Point mutations in a nanobody against a bacterial DNA polymerase beta subunit

The target is a bacterial DNA polymerase beta subunit, or one domain of it: MGTYKEVAIEMTTLSTNTISTASPLDIQRIVEICRHYGVAMVGLFGSQARGTANAQSDIDLLVRFAAPTSLLKAIALEQELETALGRHVDLLTEAALNPYLRANIISDLRVLYEAI

The starting nanobody, numbered sequentially rather than by an antibody scheme: EVQLVESGGGVVQPGGSLRLSCVASRIGYRLDNVAWYRQTPGNQRDWLATILRSLPDAYADSVKGRFTVSRDNAKNTVYLQMNSLRPEDTALYYCRDLNYQYWGQGTLVTVSS

Structure prediction before any mutation:
């Protein structure tokens, strides 16, 4: 039997981490991270926006940056979102949309935050 | 044309509370994704909170823990409950329909110091 300290840490860690990975989508955290990266608008689309997502579904996000933004910064944003959410994130920018893809995405889009 | 109408603004003392309401001018117009903003003279409108149908709410750091958004679907009304008000919360408050970009004319909140 381990020490009291060891046992307490193991039980707390297992219980907390397991529950949090099954939790509903954390909109607050998505918005917080996006705002820190200078995002002027973030919207949810795909299965998450339609309400058909399951535990294995990607998180599909459309963003518009407030100012011209490097590819490296966009990749860093996507990686930080994935780390924070514990899920794969597919991050698209408005600048990367063609007319066909745009029409499909806009039909599902649920805007989470928009700066004015 | 659809207009949003804010109400519930007024004058309160620091530490006080107010509840703002947002309704649409057209009967039958459904408010799904609504955000609250505020504006002080000479500044752009600042985002405060977003309420979504069937998804969790989100808040700006400056109001998180003090402001709460909610809705009453039967009345097609969105609310902003403002607690622990501070003088810096003095502003014109707006709601906005994020699906169709409609705005209201605003309701004034004054927190006297």
């Amino acid at each position: 039997m381990g020490t009291y300290k060891e046992v307490a840490i193991e039980m707390t860690t297992l219980s907390t981490n397991t529950i949090s990975t099954a939790s509903p989508l954390d909109i607050q955290r998505i918005v917080e991270i996006c705002r820190h990266y200078g995002v002027a608008m973030v919207g949810l689309f795909g299965s998450q926006a339609r309400g058909t997502a399951n535990a294995q579904s990607d998180i599909d996000l459309l963003v518009r940056f407030a100012a011209p933004t490097s590819l490296l910064k966009a990749i860093a944003l996507e990686q930080e979102l994935e780390t924070a959410l514990g899920r794969h994130v597919d991050l698209l920018t408005e600048a990367a949309l063609n007319p066909y893809l745009r029409a499909n995405i806009i039909s599902d889009l649920r805007v989470l935050y928009e700066a004015i | 044309e659809v207009q949003l109408v804010e109400s519930g603004g007024g004058v309160v003392q620091p530490g006080g509370s107010l509840r703002l309401s947002c309704v649409a001018s057209r009967i039958g117009y459904r408010l799904d994704n609504v955000a609250w903003y505020r504006q002080t003279p000479g500044n752009q409108r600042d985002w405060l909170a977003t309420i979504l149908r069937s998804l969790p709410d989100a808040y700006a750091d400056s109001v998180k823990g003090r402001f709460t958004v909610s809705r009453d679907n039967a009345k097609n009304t969105v609310y902003l409950q403002m607690n622990s008000l501070r003088p810096e919360d003095t502003a014109l408050y707006y709601c906005r329909d994020l699906n169709y970009q409609y705005w209201g004319q605003g309701t004034l909140v004054t927190v006297s110091s």

Every structure and every effect on binding described here is a computer prediction, not a measurement.

1. T50, in the binder's CDR2, rests against target L112 and hydrogen-bonds to its backbone. Should T50R go into an affinity-maturation round? No; it is predicted to undermine binding severely compared with the starting design. The mutant cannot be placed reliably on the target, so its contacts are unknown. A long, charged arginine probably does not fit where threonine sits so close to a target strand.

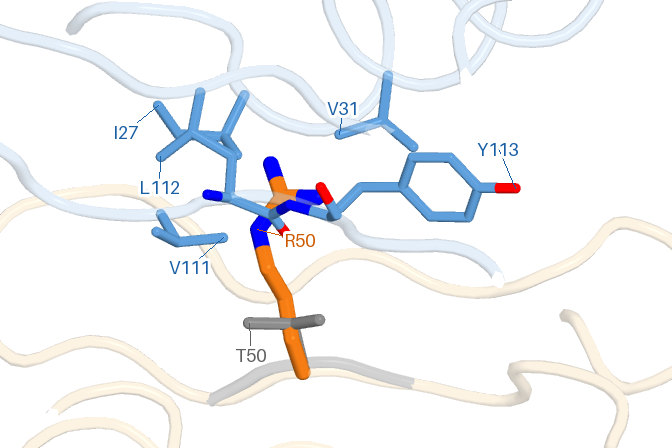
T50R near target I27, V31, V111, L112 and Y113, with the old side chain in gray, the new one in orange and target residues in blue. Throughout, dashed lines are the polar contacts of just the one model drawn; the text follows the consensus of the predictions, so the two can differ.

2. N33, in the binder's CDR1, hydrogen-bonds to target R110. Would dropping N33D from the panel mean missing a better binder? Not in this design, where predicted binding declines sharply and no dependable complex emerges. Aspartate beside arginine looks chemically reasonable, so the original contact does not explain the result.

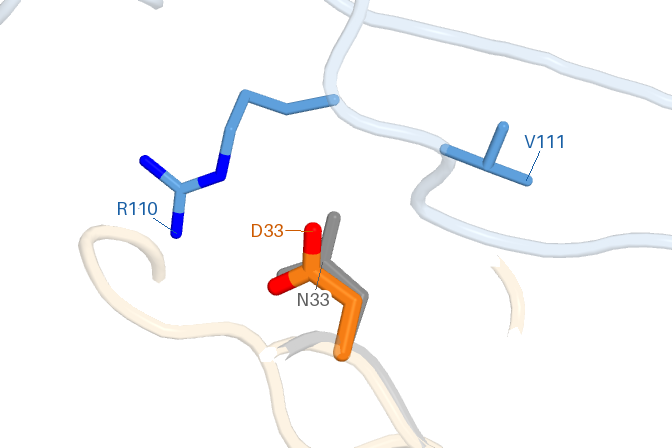
N33D with target R110 and V111.

3. The binder's D57, in CDR2, only grazes target I27 and Q28. What is the verdict on D57S? Strongly beneficial, according to the prediction, and this mutant becomes the current lead. Serine removes a negative charge but skims the same two residues just as lightly, leaving the gain without an evident structural cause.

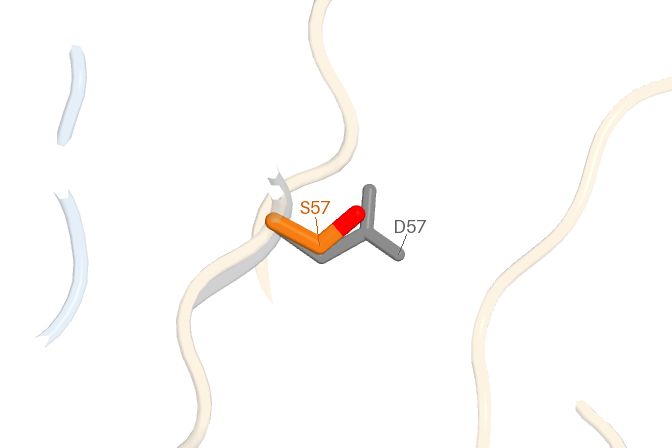
D57S, with no target residue near enough to be drawn.

4. In the current lead, CDR2 residue A58 nestles against I27, Q28 and V31 on a target helix. Imagine a version that differs only by A58Q. How would its affinity compare? Its predicted affinity is much lower, and no convincing binding arrangement is found. Alanine's methyl group already meets three helix residues, which suggests little room for a longer, polar glutamine.

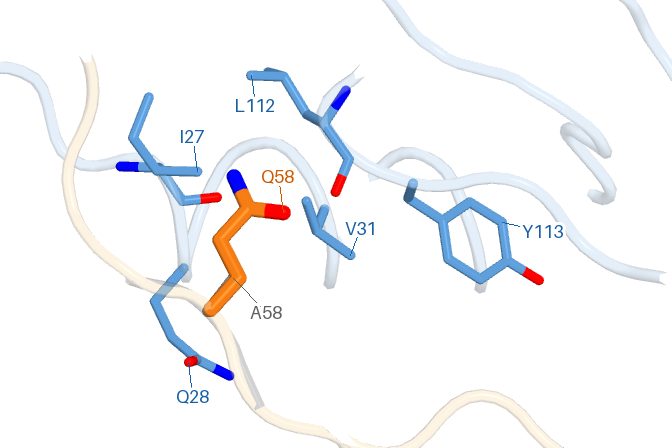
A58Q among target I27, Q28, V31, L112 and Y113.

5. Binder T50 both touches target L112 and forms a hydrogen bond with its backbone. Would swapping the current lead for the T50V mutant improve the hit? No, the model predicts a major setback and leaves the binder's placement uncertain. Valine has nearly the shape of threonine but lacks its hydroxyl. Together with the arginine result, this suggests that the position needs both a compact side chain and a hydrogen-bonding group.

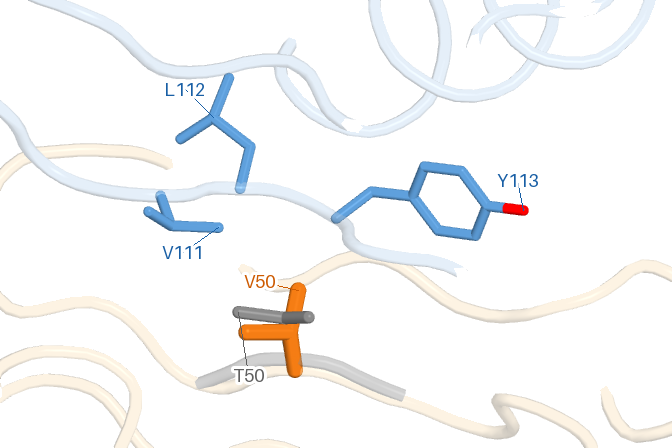
T50V beside target V111, L112 and Y113.

6. L98, in the binder's CDR3, lies against V111 on a target strand. Claim: the L98I mutant binds better than the current lead. Agree or disagree? Agree; it is predicted to bind better, and L98I is carried forward with D57S. Isoleucine touches target Y113 as well as V111, and the neighboring binder residue N99 gains hydrogen bonds to the backbone of target L109 and V111. Moving the side chain's branch point may help the loop settle along the strand.

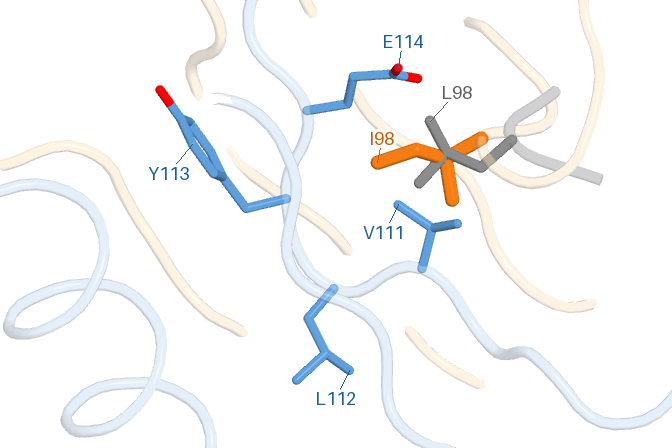
L98I with target V111, L112, Y113 and E114.

7. The binder's P56, in CDR2, leans on target I27. Does P56S belong in an affinity-maturation round? No; it seems to weaken binding in the model. Serine still meets I27, but contacts shift elsewhere. Target R110 loses its hydrogen bonds with binder N33 and the R53 backbone, along with its contact with L55, and instead forms a salt bridge with binder D32 and touches N99. Binder N33 now bonds to the backbone of target V111. Proline's rigid ring may be what holds CDR2 in the more favorable arrangement.

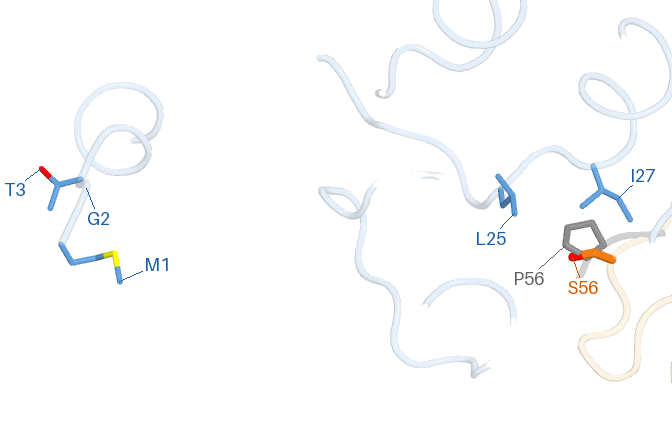
P56S near target M1, G2, T3, L25 and I27.

8. Binder I98 makes nonpolar contact with target V111 and Y113. Would leaving I98N off the panel mean overlooking a better binder? No, it can go, because predicted binding declines. The nanobody docks differently, with N98 hydrogen-bonding to the backbone of target S107. A polar amide is probably a poor partner for the hydrophobic patch that isoleucine covers, and the new bond apparently does not compensate.

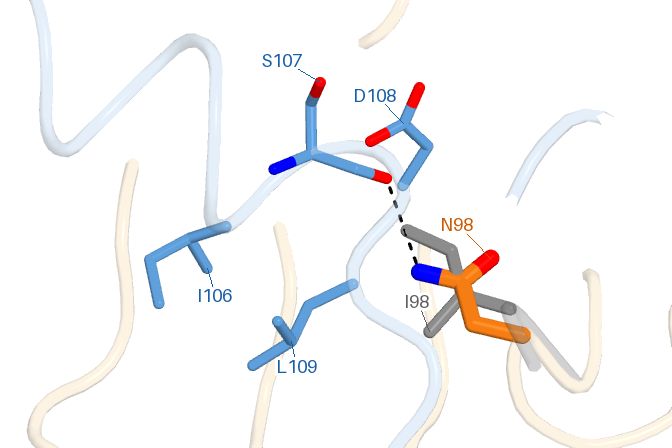
I98N with target I106, S107, D108 and L109.

9. I98V takes one carbon from the binder side chain that spans target V111 and Y113. What is the verdict? Highly detrimental to predicted binding, with no trustworthy bound structure. Valine is hydrophobic and beta-branched like isoleucine, so those properties alone seem insufficient. It may simply be too short to cover the patch.

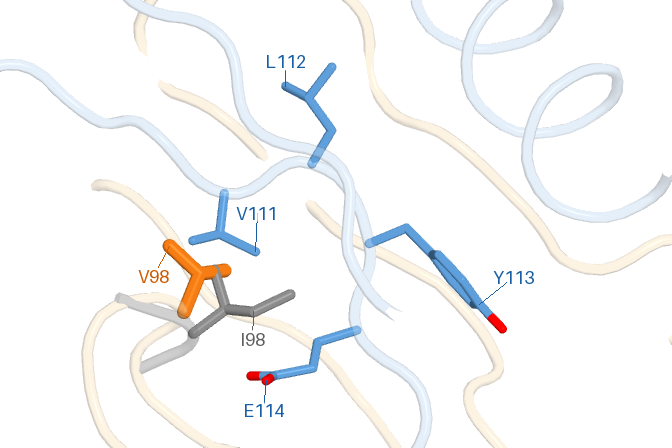
I98V beside target V111, L112, Y113 and E114.

10. Y59, in the binder's CDR2, uses its backbone to hydrogen-bond to target Q28. How would a mutant carrying Y59A compare with the current lead? Its affinity is expected to be far lower, and the model cannot settle on a complex. Alanine has the same backbone groups, so the hydrogen bond alone does not account for this. The tyrosine ring may support the local fold that positions them.

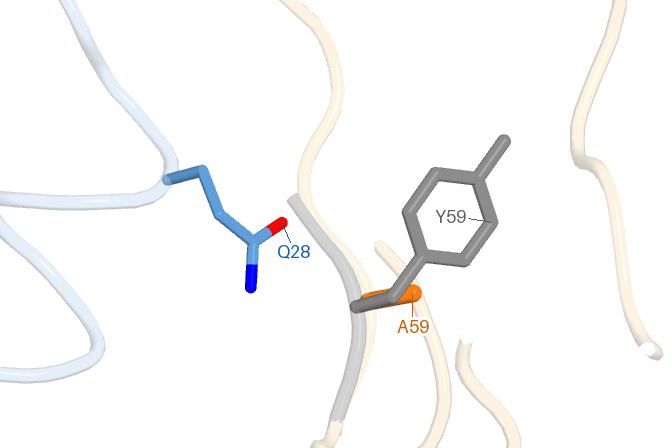
Y59A with target Q28.

11. In the current lead, which carries D57S and L98I, N33 still hydrogen-bonds to target R110. Would adding N33D improve the hit? Yes, it is a predicted improvement, and the mutant becomes the current lead. D33 forms a salt bridge with R110, although binder L55 loses its packing against that arginine and binder N99 loses its bond to the target L109 backbone. The charge pairing plausibly outweighs those losses. Since the same mutation fares badly in the starting design, its benefit appears to depend on D57S, L98I or both.

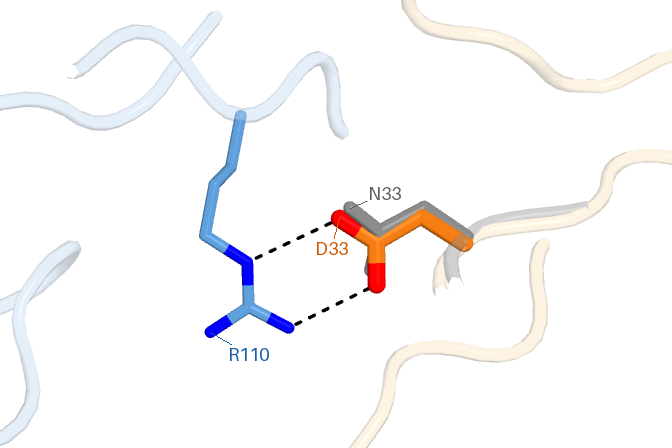
N33D with target R110.

12. The ring of binder P56 sits against target I27. Claim: P56I makes a better binder than the current lead. Agree or disagree? Disagree; modelled binding is much worse. Isoleucine keeps the I27 contact, binder D32 gains a salt bridge with target R110, and binder K64 reaches target Q28. However, the hydrogen bond between the binder's R53 backbone and R110 disappears, as it does with serine. Proline's effect on loop shape probably matters more than hydrophobic contact alone.

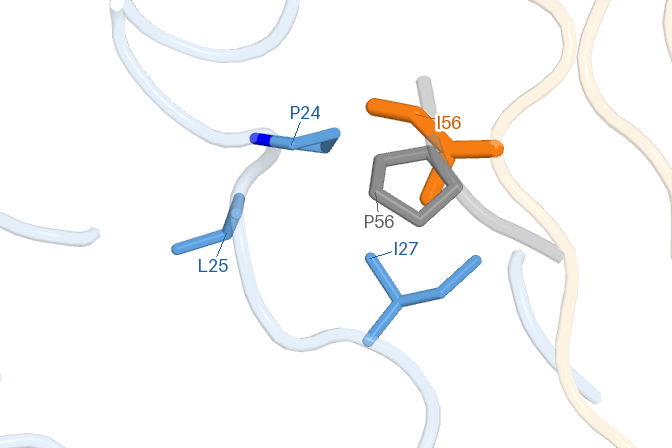
P56I near target P24, L25 and I27.

13. P56K puts a lysine where the binder's proline touches target I27. Should it go forward to affinity maturation? No; it is predicted to damage binding badly, and no reliable docking is obtained. Lysine gives up proline's backbone constraint and brings a charge next to a hydrophobic residue, either of which could contribute.

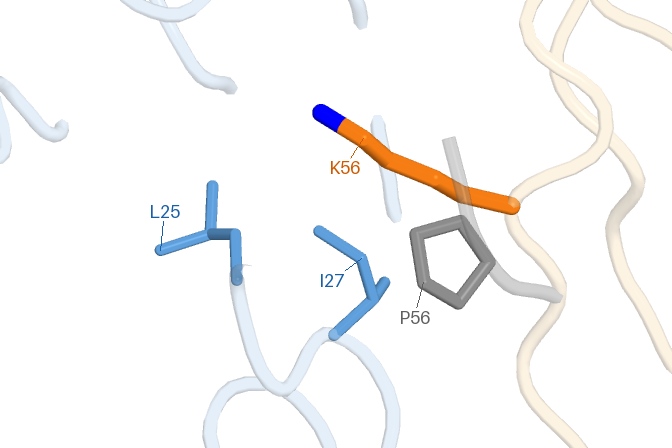
P56K beside target L25 and I27.

14. Binder S57 lightly brushes target I27 and Q28, and S57D restores the starting residue. Would dropping this mutant mean missing a better binder? No, it is predicted to bind about the same, so the current lead keeps serine. Aspartate makes equally marginal contact. The large earlier gain from D57S thus seems to depend on context, fading once I98 and D33 are present, for reasons the contacts do not reveal.

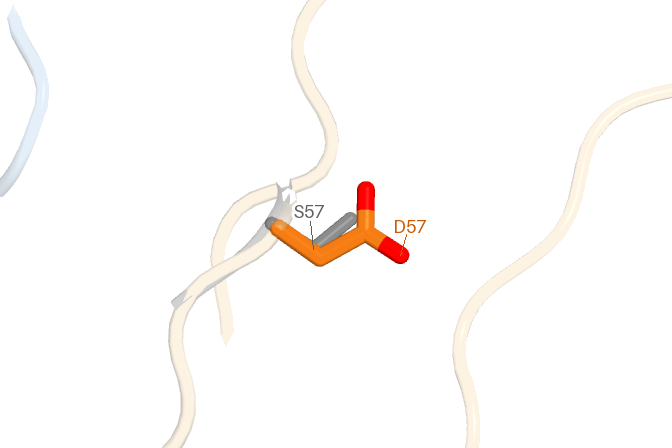
S57D, with no target residue close enough to show.

15. L55, in the binder's CDR2, now makes only glancing contact with target L44 and R110. What is the verdict on L55N? Strongly detrimental in the prediction. Asparagine has no consistent target partner. Binder D32 gains a salt bridge with R110 and binder D33 presses against it, while the binder's R53 backbone loses its bond to that arginine. This echoes P56S and P56I, suggesting that leucine helps organize CDR2 despite hardly touching the target.

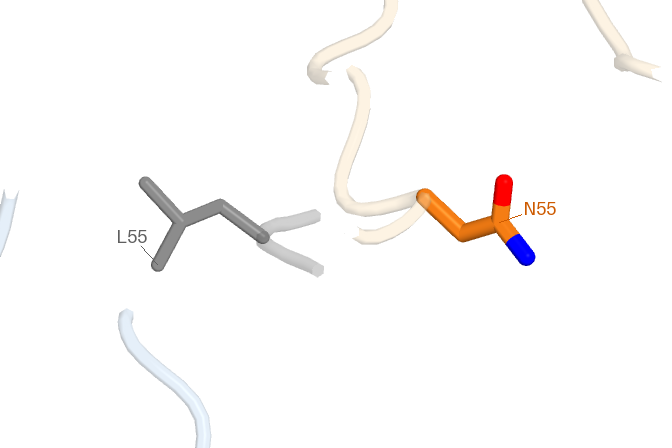
L55N, with no target residue within drawing range.

16. Binder I98 reaches both V111 and Y113 of the target. Imagine the current lead with only the reversion I98L. How would its affinity compare? The computed affinity is much lower. Leucine retains only the V111 contact, and binder N99 loses its bond to the V111 backbone, although binder L55 regains its packing on target R110. This agrees with the earlier gain from L98I and suggests that leucine's shape suits the site less well.

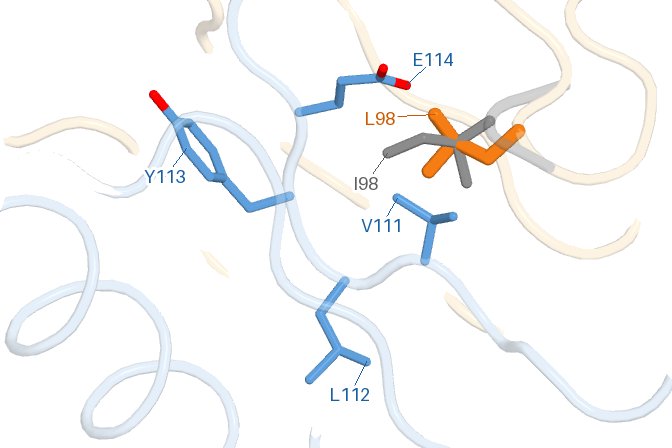
I98L with target V111, L112, Y113 and E114.

17. The methyl group of binder A58 fits against target I27, Q28 and V31. Would replacing the current lead with the A58S mutant improve the hit? No, it is a large predicted setback, with no well-defined complex. Serine adds only a hydroxyl, but burying that group against a mostly nonpolar surface is probably costly. As with glutamine, the site seems to reject added bulk or polarity.

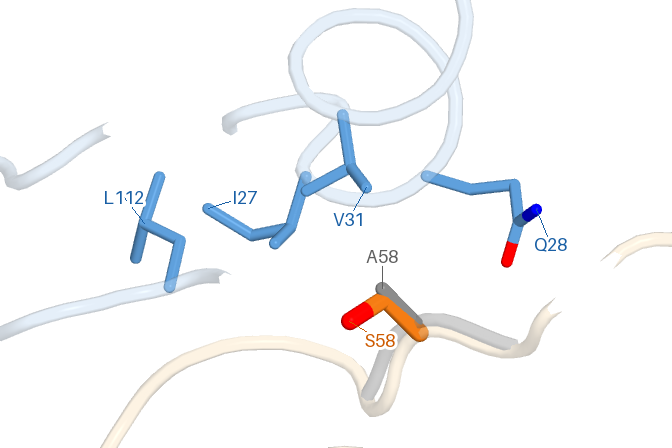
A58S among target I27, Q28, V31 and L112.

18. I98M places an unbranched side chain where the binder's isoleucine contacts target V111 and Y113. Claim: this mutant binds better than the current lead. Agree or disagree? Disagree; predicted binding is about equal, and isoleucine stays. Methionine touches V111 alone, and binder N99 loses its bond to the V111 backbone. Leucine incurs the same losses and fares far worse, so those contacts cannot fully explain the preference here. Methionine's flexibility may allow a fit that leucine cannot manage.

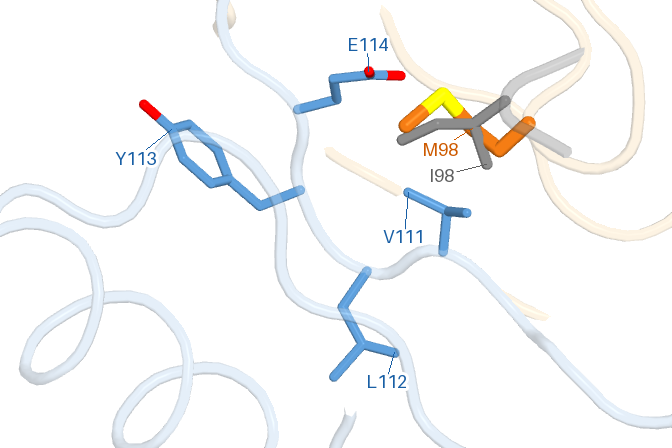
I98M beside target V111, L112, Y113 and E114.

19. R96, in the binder's CDR3, forms a salt bridge with target E114. Should R96N enter an affinity-maturation round? No; it is expected to weaken binding greatly, and the mutant has no credible position on the target. Asparagine is shorter and uncharged, so it probably lacks both the reach and the attraction needed to engage the glutamate.

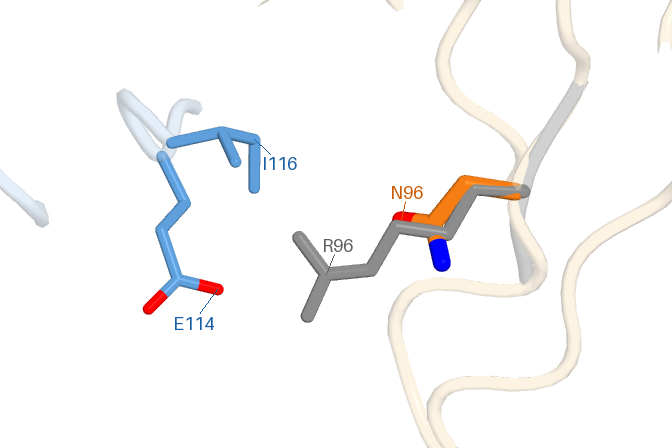
R96N with target E114 and I116.

The best design overall is mutant 11, which combines N33D, D57S and L98I. It is predicted to bind far better than the starting nanobody, and its interface is modelled with confidence.

Its sequence is: EVQLVESGGGVVQPGGSLRLSCVASRIGYRLDDVAWYRQTPGNQRDWLATILRSLPSAYADSVKGRFTVSRDNAKNTVYLQMNSLRPEDTALYYCRDINYQYWGQGTLVTVSS

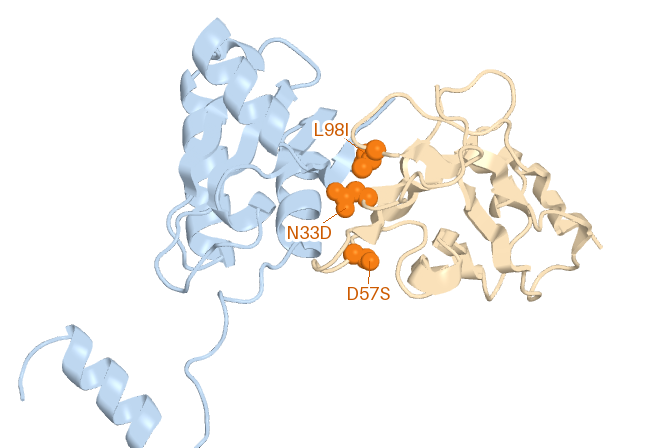
The whole final complex, with the target in pale blue, the binder in pale orange and the side chains that differ from the start as orange spheres.

The predictions favor a binder that follows the target from R110 to I116 while covering the helix bearing I27, Q28 and V31. Along the strand, they favor complementary charges, with binder R96 facing target E114 and binder D33 facing target R110, though the aspartate helps only in the design already carrying S57 and I98. Binder position 50 is best served by threonine, compact and able to bond to the target L112 backbone. Binder position 98 calls for a hydrophobic side chain of suitable length and shape against target V111: isoleucine or methionine, rather than leucine, valine or asparagine.

Against the helix, the predictions favor a small, nonpolar alanine at binder position 58 and proline at 56, with L55 and Y59 retained, probably for structural support. Position 57 accepts serine or aspartate in the final design. Other contacts are present but untested: binder W47 and L52 touch both helix and strand, binder Y37, R45 and W103 gather around target I116, and binder K64 pairs with target E32.

On these predictions, the changes to avoid are extra bulk or polarity at binder position 58, loss of the small hydroxyl-bearing side chain at 50, removal of the arginine at 96, and CDR2 mutations that separate the binder's R53 backbone from target R110.